# Tuning a nanobody against a P-II family nitrogen regulator

This site on a P-II family nitrogen regulator poses a mixed chemical problem. Phenylalanines lie among charged and small polar side chains, spread over helices and loops, so a binder must cover greasy rings while leaving their polar neighbours either hydrated or paired. All structures and binding changes here are computed rather than measured, reflecting how a predictive model judges each variant's interface.

Target sequence: MKMIIAYIRPERFDRVKEALVEKGFFALSVTEIRGRGAQKGITLRGGKVSIDLLPKLKLEIGVEDTFAESVVHIIREAAWTGKVGDGRIFVLPVDFSVRVRDEHITTT

Starting nanobody: QVQLQESGGGLVQAGGSLRLSCAASRSLSRRFGMNWYRQPPGMQRELVATILYDGVATYADSVKGRFTISRDRARNTVYLQMNSLKPEDTGVYYCNAQEISRDGGPGEQYWGQGTQVTVSS

Folding the sequences together gives this model.
């Protein structure tokens, strides 16, 4: 199993969701966050530097190893604008997962 | 349950071509992706190609541009066209059907018995 974590533009969420659902990837979680990526310092009045956090969505999707590359491509294509701030996708190994309703731990 | 049967393996000279087939015993829903794996001699099984229900395919870097995965849903069959074969492509090729996770946990999967591909120099 892999955990895919994607930080994307909020306005691209519907495109990403529709692309994932169309291909059968229904199980995902979304969190509203504020983040900073390639942003440089912003000069305020009086020459002080401040850094703004931008609204992003954090998507989390657990997938089988065989689908990890496919899901990365689906998200990247649907979220892409070509401009700074498009976001980033992480692929993390999952040691095991447990369904909360189950009586026993199932190792993946 | 689903049974998968591979065919089309054999001995081929380097630079040659083979087409592998994987027949499923019944139609699989859009919840399943179809995969080809291979196991080189003395090595672990590795993913070669994946095809989703809608036909979107991905490939291992080592086979990109040489191999093509495709499917015929009417015949419940998945193909692997292997062109420009190299000795390092030698191994047992397995068909796999993997259920896409319903809840973020592991889905069901089915394996074929494998078909031998041998590429001679």
């Amino acid at each position: 199993m892999k955990m895919i974590i994607a930080y994307i533009r909020p306005e691209r969420f519907d495109r990403v969701k529709e692309a994932l659902v169309e291909k059968g990837f229904f199980a995902l979680s979304v969190t509203e966050i504020r983040g900073r990526g390639a942003q440089k310092g912003i000069t305020l009045r009086g020459g002080k530097v401040s850094i703004d956090l931008l609204p992003k969505l954090k998507l989390e999707i657990g997938v089988e190893d065989t689908f990890a590359e496919s899901v990365v491509h689906i998200i990247r294509e649907a979220a892409w604008t070509g401009k700074v701030g498009d976001g980033r996708i992480f692929v993390l190994p999952v040691d095991f997962s447990v369904r909360v309703r189950d009586e026993h731990i199932t190792t993946t | 349950q689903v049974q998968l049967q591979e065919s089309g393996g054999g001995l081929v000279q380097a630079g040659g071509s083979l087409r592998l087939s994987c027949a499923a015993s019944r139609s699989l829903s859009r919840r399943f992706g179809m995969n080809w794996y291979r196991q080189p001699p003395g090595m672990q099984r590795e993913l070669v190609a994946t095809i989703l229900y809608d036909g979107v395919a991905t490939y291992a870097d080592s086979v990109k541009g040489r191999f093509t995965i495709s499917r015929d849903r009417a015949r419940n069959t998945v193909y692997l066209q292997m062109n420009s074969l190299k000795p390092e492509d030698t191994g047992v090729y397995y068909c796999n059907a993997q259920e896409i996770s319903r809840d973020g946990g592991p889905g069901e999967q089915y394996w074929g018995q494998g078909t031998q591909v041998t590429v001679s120099s």

Numbering is sequential along each chain and follows no antibody scheme. Residues belong to the nanobody unless labelled as the target's, and CDR1, CDR2 and CDR3 are its variable loops. Each variant is made from and compared with the current lead, initially the starting nanobody.

## L52R, V56A and I100V

Combining L52R and V56A in CDR2 with I100V in CDR3 gives a far poorer predicted binder. In the current lead, L52 and I100 both rest against target F25 and F67, while V56 only grazes target K23. The variant cannot be placed reliably, but adding a charge and trimming a hydrophobic side chain plausibly spoils the cover over those rings.

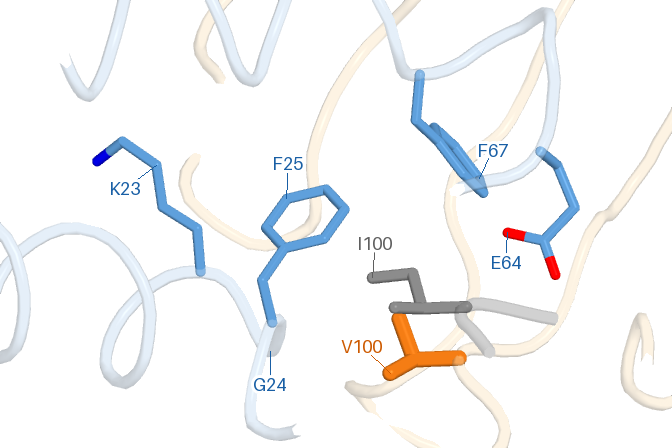
I100V overlaid on the earlier design's pose, with the old side chain gray, the new one orange and target residues, including F25 and F67, blue. Throughout, dashed lines are the polar contacts of just the one model drawn; the text follows the consensus of the predictions, so the two can differ.

## D103T, G104T and G107R

With D103T, G104T and G107R in CDR3, computed binding drops sharply. D103 normally forms a salt bridge, a pairing of opposite charges, with target R99, and the G107 backbone hydrogen-bonds to target E64. No dependable pose emerges. Threonine cannot supply the charge, and replacing two glycines may restrict how the loop bends.

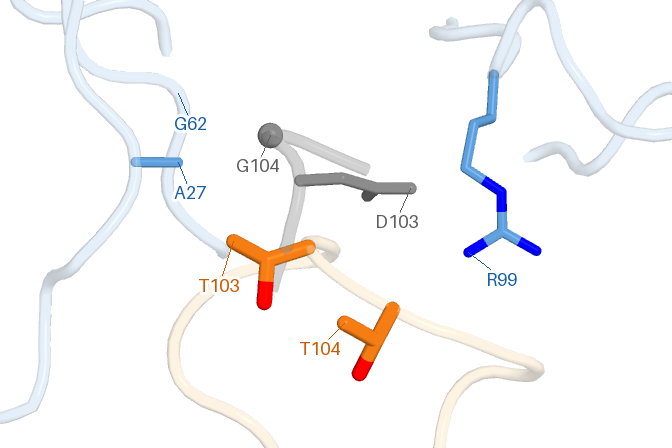
D103T and G104T with target A27, G62 and R99.

## S101L, G104S and G105I

The CDR3 variant S101L, G104S and G105I comes out behind in the prediction. The lead's S101 backbone hydrogen-bonds to target E64, and both glycines skim target M1 and S97. Extra bulk may disturb this close approach, though the variant's placement is too uncertain to tell.

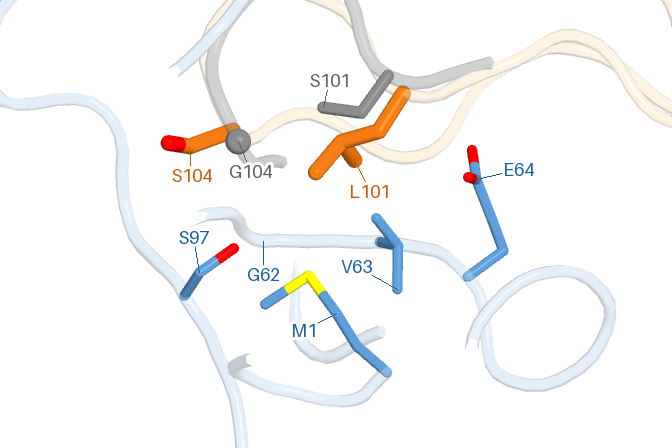
S101L and G104S with target M1, E64 and S97.

## T58S

T58S in CDR2 leaves computed binding about the same and is not kept. Threonine sits against target S70, whereas serine, one methyl group smaller, only brushes target E69 and S70. That methyl appears to contribute little.

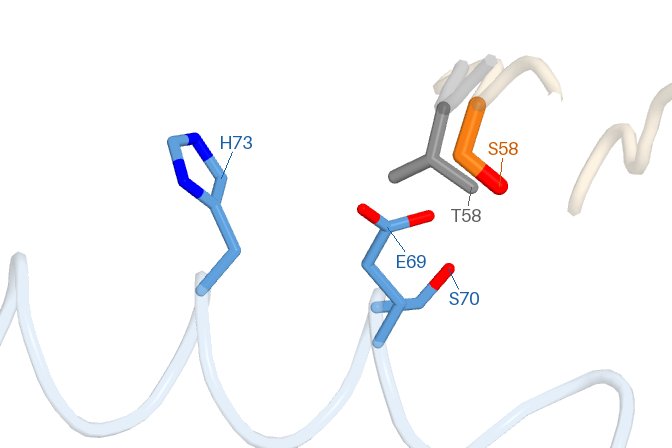
T58S with target E69, S70 and H73.

## L52V, Q98Y and P106W

The modelled interaction gets much weaker with L52V in CDR2 plus Q98Y and P106W in CDR3. In the lead, L52 and Q98 share target F67, and P106 meets target T108. Shortening one side chain while adding two large rings may upset the fit, but there is no trustworthy pose to confirm it.

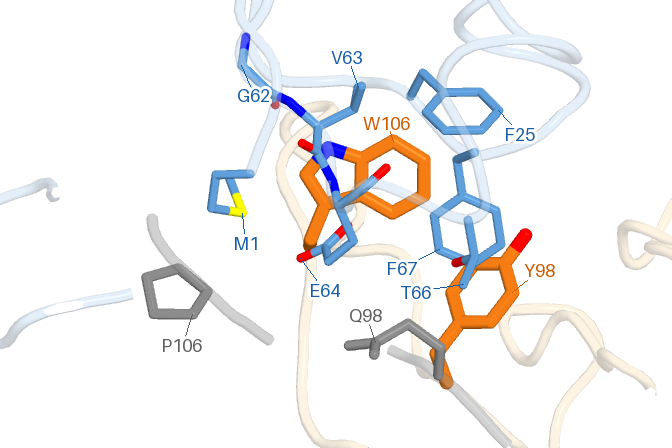
P106W and Q98Y overlaid on the earlier pose, with target M1, E64, T66 and F67.

## R31V, N35R and D103Y

R31V and N35R in CDR1, together with D103Y in CDR3, fall far behind in the prediction. Beforehand, R31 lightly touches target F26, N35 lies against target T66, and D103 pairs with target R99. The new contacts are unresolved, leaving crowding at position 35 and the missing acid as possible causes.

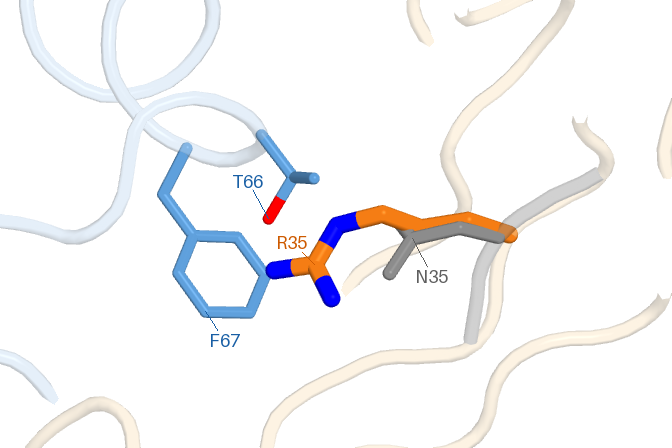
N35R overlaid on the earlier pose, with target T66 and F67.

## V56D, E99K and G105T

V56D in CDR2, with E99K and G105T in CDR3, gives a better predicted binder that becomes the current lead. Where valine hardly reached target K23, D56 lies against it and forms a salt bridge. The nanobody's K99 and T105 make only glancing contacts.

Nearby, the G104 backbone gains a hydrogen bond to target S97 and P106 meets target M1, while framework K64 loses its salt bridge to target E69. The new charge pair is an appealing explanation, but the CDR3 changes could matter too.

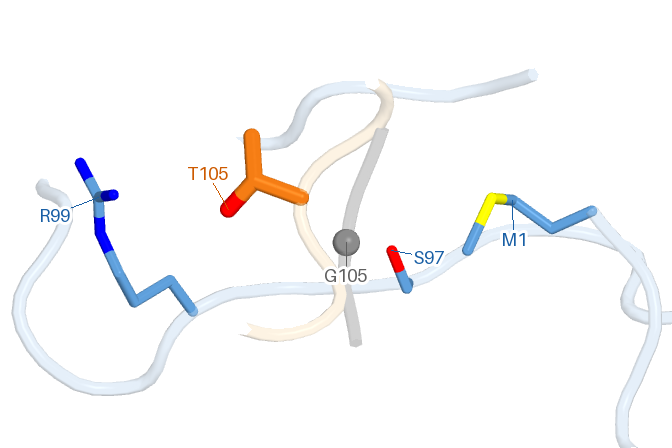
G105T with target M1, S97 and R99.

## G33D, T58V and P106G

Computed binding goes down steeply with G33D, T58V and P106G, one mutation in each CDR. In the lead, G33 borders target F67, T58 now hydrogen-bonds to target S70, and P106 contacts target M1 and T108. Without a reliable pose, the suspects are a charge beside a ring, a lost hydroxyl and a floppier loop.

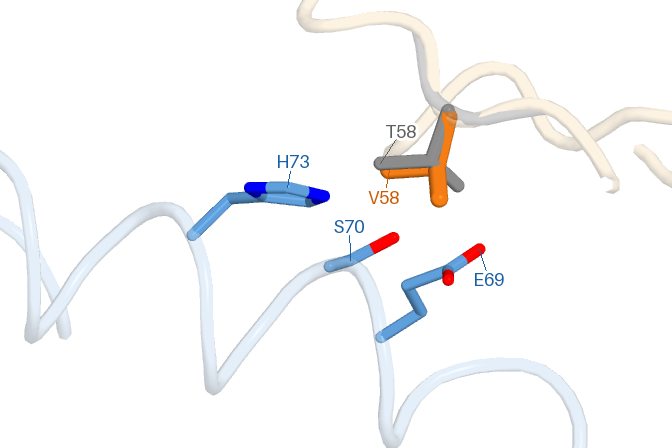
T58V overlaid on the earlier pose, with target E69, S70 and H73.

## R30K

R30K in CDR1 comes out roughly level in the prediction, so the lead stands. Neither side chain holds a steady target contact here, and the positive charge is preserved. P106 slips away from target T108 at no evident cost.

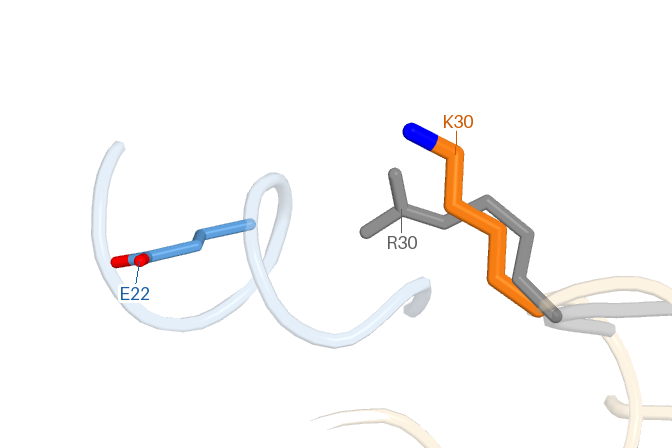
R30K with target E22.

## D103Q

The CDR3 variant D103Q is predicted to bind more weakly. Neutral glutamine only grazes target R99, where aspartate made a salt bridge, and T50 in CDR2 loses a hydrogen bond to target T66. Because this mutation comes alone, it directly supports keeping D103 and suggests that polarity cannot substitute for charge here.

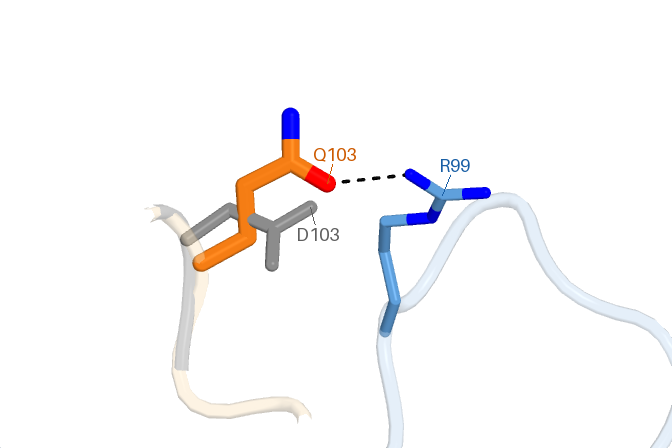
D103Q with target R99.

## Y59I, R102Y and D103S

Y59I in CDR2 with R102Y and D103S in CDR3 makes a much poorer predicted binder. Position 59 gives up a faint contact with target E69, and position 102 shifts from target F26 to A27. S103 gains a backbone hydrogen bond to target S97, but the salt bridge to target R99 is gone, which probably contributes to the drop. N35 and T50 also lose hydrogen bonds to target T66, although Q98 gains one.

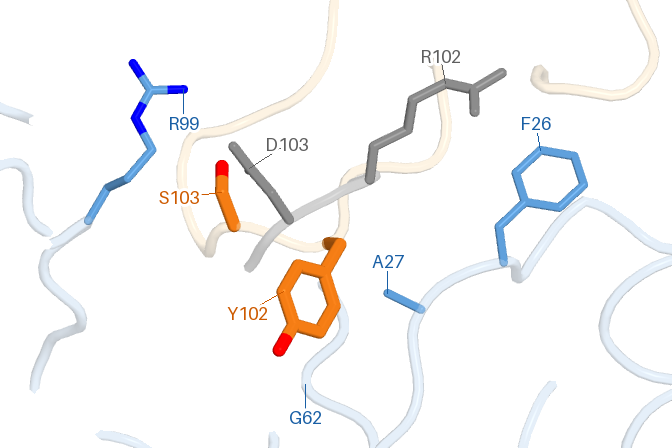
R102Y and D103S with target F26, A27 and R99.

## G33S, T58D and D103L

With G33S, T58D and D103L across the three CDRs, the modelled interaction gets far weaker. No convincing pose is found. Leucine cannot replace the charge pairing with target R99, serine may crowd target F67, and an acid replacing T58 beside target S70 may be repelled by target E69.

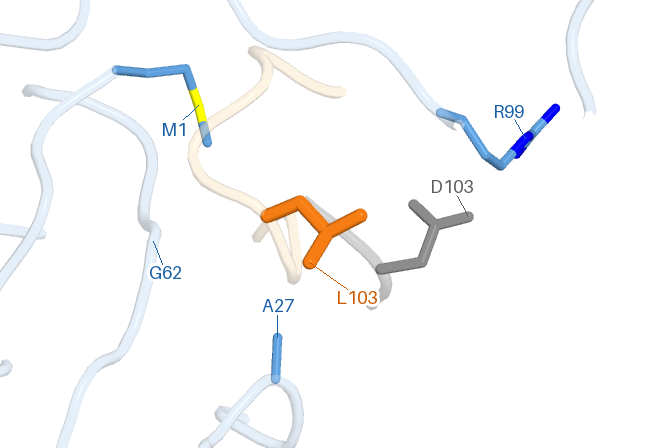
D103L overlaid on the earlier pose, with target M1, A27, G62 and R99.

## Y59R, K99R and G104T

Computed binding goes down with Y59R in CDR2 plus K99R and G104T in CDR3. Nanobody positions 59 and 99 remain marginal contacts, but T104 lacks glycine's backbone hydrogen bond to target S97. N35 and T50 again lose hydrogen bonds to target T66 as Q98 gains one. A branched residue may suit this part of CDR3 poorly, though its effect is not isolated.

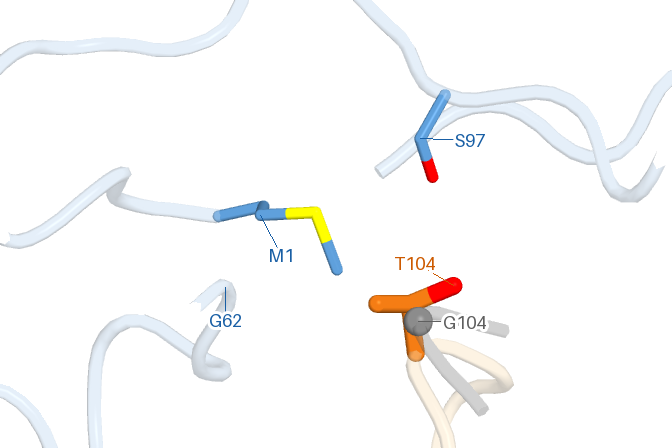
G104T with target M1, G62 and S97.

## D56V, D103I and G104P

The CDR2 reversion D56V, joined by D103I and G104P in CDR3, comes out behind in the prediction. The salt bridges to target K23 and R99 both disappear, as does the backbone hydrogen bond to target S97. V56 still leans on target K23 and P104 meets target M1, but this nonpolar contact apparently does not compensate.

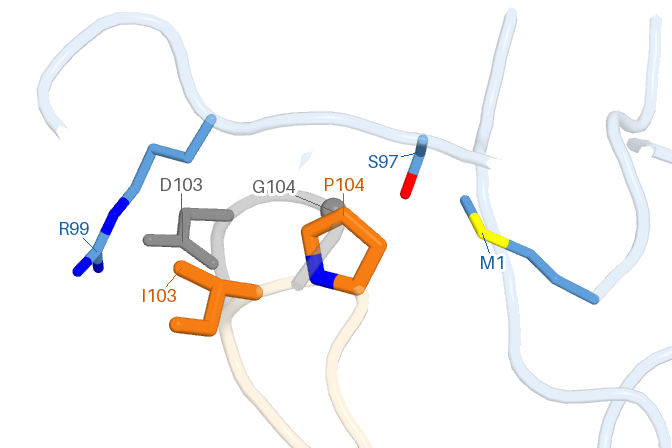
G104P and D103I with target M1, S97 and R99.

## G33M, Y59W and G107L

The variant carrying G33M, Y59W and G107L, one per CDR, is predicted to bind far more weakly. In the lead, G33 lies next to target F67, Y59 brushes target E69, and G107 offers its backbone to target E64. Larger side chains may not fit where the glycines sit, although the new arrangement is uncertain.

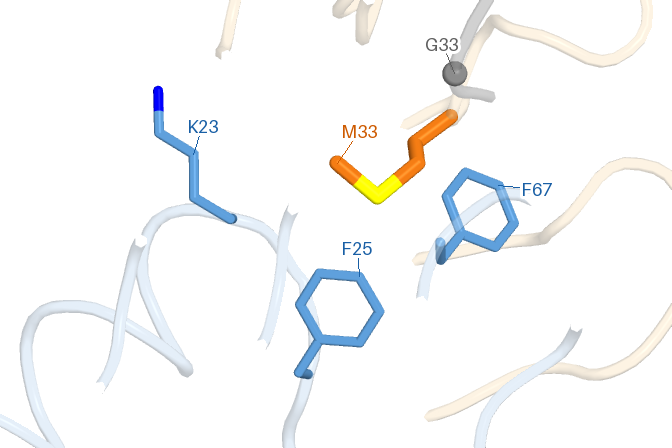
G33M with target K23, F25 and F67.

## R30K, N35H and R102D

With R30K and N35H in CDR1 and R102D in CDR3, the modelled interaction gets stronger, and this variant becomes the current lead. H35 preserves asparagine's contacts with target T66 and also reaches target F67, as suits a ring that can both pack and hydrogen-bond. D102 withdraws from target F26, while K30 and R31 settle against it.

R30K alone made no clear difference earlier, which points toward the other mutations or their combination. Q98 gains a hydrogen bond to target T66 while T50 loses its own, so that same loss in earlier variants need not explain their decline.

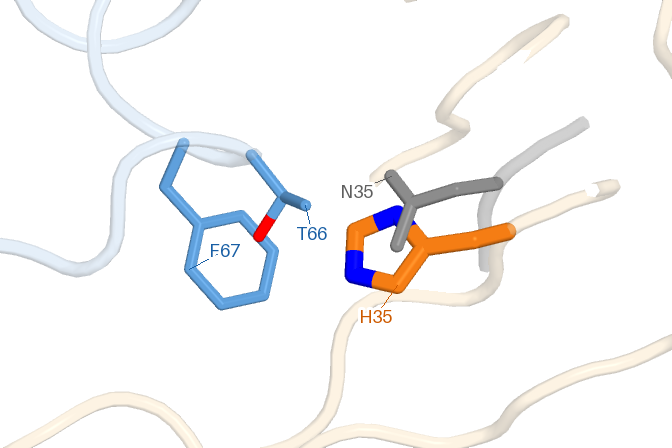
N35H with target T66 and F67.

## F32Y

F32Y in CDR1 leaves predicted binding essentially unchanged and is not carried forward. Neither ring steadily touches the target, so the added hydroxyl seems to find no partner there.

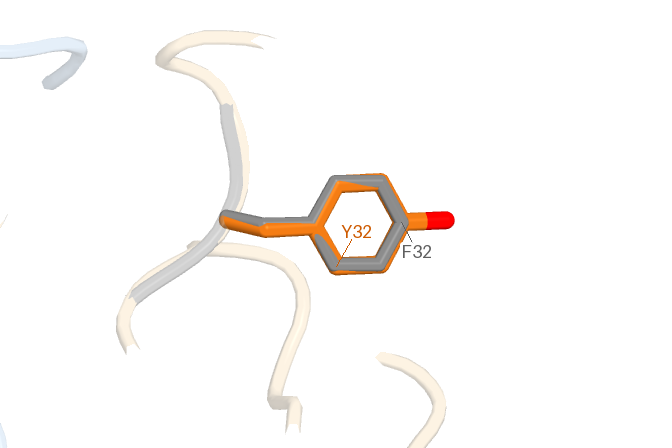
F32Y, with no target residue near enough to be drawn.

## D54W

The CDR2 variant D54W is predicted to bind more tightly and becomes the current lead. Aspartate's salt bridge to target K23 gives way to a tryptophan that lies against target E22 and hydrogen-bonds with it, including with its backbone. K30 also gains a salt bridge to target E22.

Tryptophan offers both a broad surface and an NH donor. The trade may be affordable because D56 already pairs with target K23, and removing an acid near target E22 may ease repulsion.

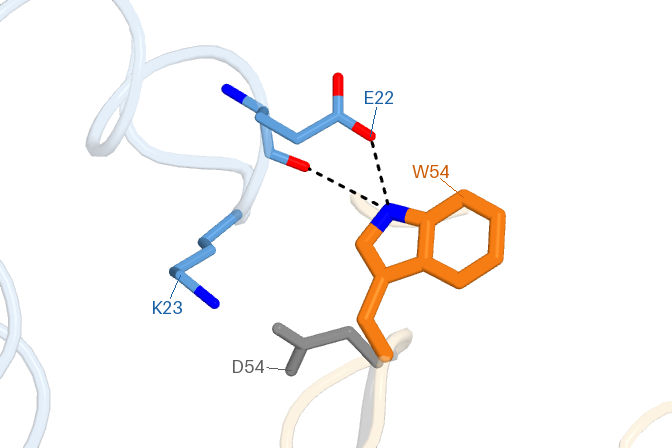
D54W with target E22 and K23.

## H35K, S101R and D102L

H35K in CDR1 with S101R and D102L in CDR3 sends computed binding far down. K35 still contacts target T66 and F67, and L102 engages target F26 and A27. However, R101 exchanges a backbone hydrogen bond to target E64 for a position near the like-charged target R99, and K30 loses its hold on target E22 and F26. Repulsion and these losses probably outweigh the new contacts.

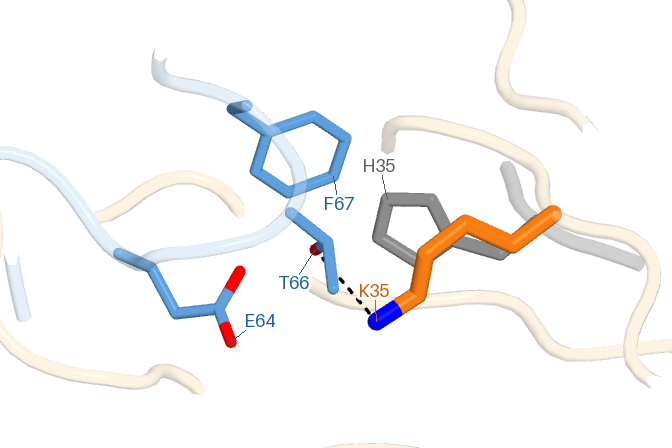
H35K with target E64, T66 and F67.

## R30K, N35H, D54W, V56D, E99K, R102D and G105T together

The best design overall is the lead established by D54W. It carries these seven mutations, has a confidently modelled interface and is a far better predicted binder than the starting nanobody.

Final sequence: QVQLQESGGGLVQAGGSLRLSCAASRSLSKRFGMHWYRQPPGMQRELVATILYWGDATYADSVKGRFTISRDRARNTVYLQMNSLKPEDTGVYYCNAQKISDDGTPGEQYWGQGTQVTVSS

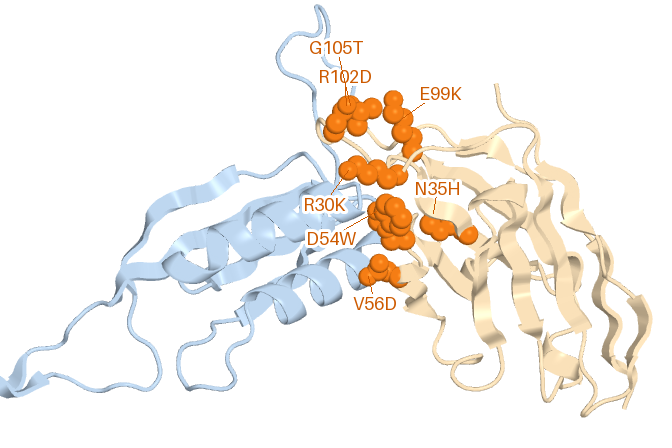
The whole final complex, with the target pale blue, the nanobody pale orange and side chains that differ from the start as orange spheres.

## What this target wants from a binder

The predictions favor hydrophobic cover over target F25 and F67, supplied by L52 and I100. Beside it, H35 and Q98 offer polar side chains that also pack, meeting the target around T66 and F67. Further out, they favor acids at 56 and 103 facing target K23 and R99, and tryptophan at 54 with lysine at 30 facing target E22. Single mutations back D103 and W54, while the rest is inferred from contacts and combined changes.

They also favor a CDR3 backbone that can approach target E64 and S97, retaining small S101, G104 and G107 and rigid P106. The changes to avoid are removing the acid at 103 and, on the less direct evidence of combined mutations, placing a positive charge near target R99, replacing the glycines at 33, 104 or 107, and shrinking or charging the hydrophobic side chains over target F25 and F67.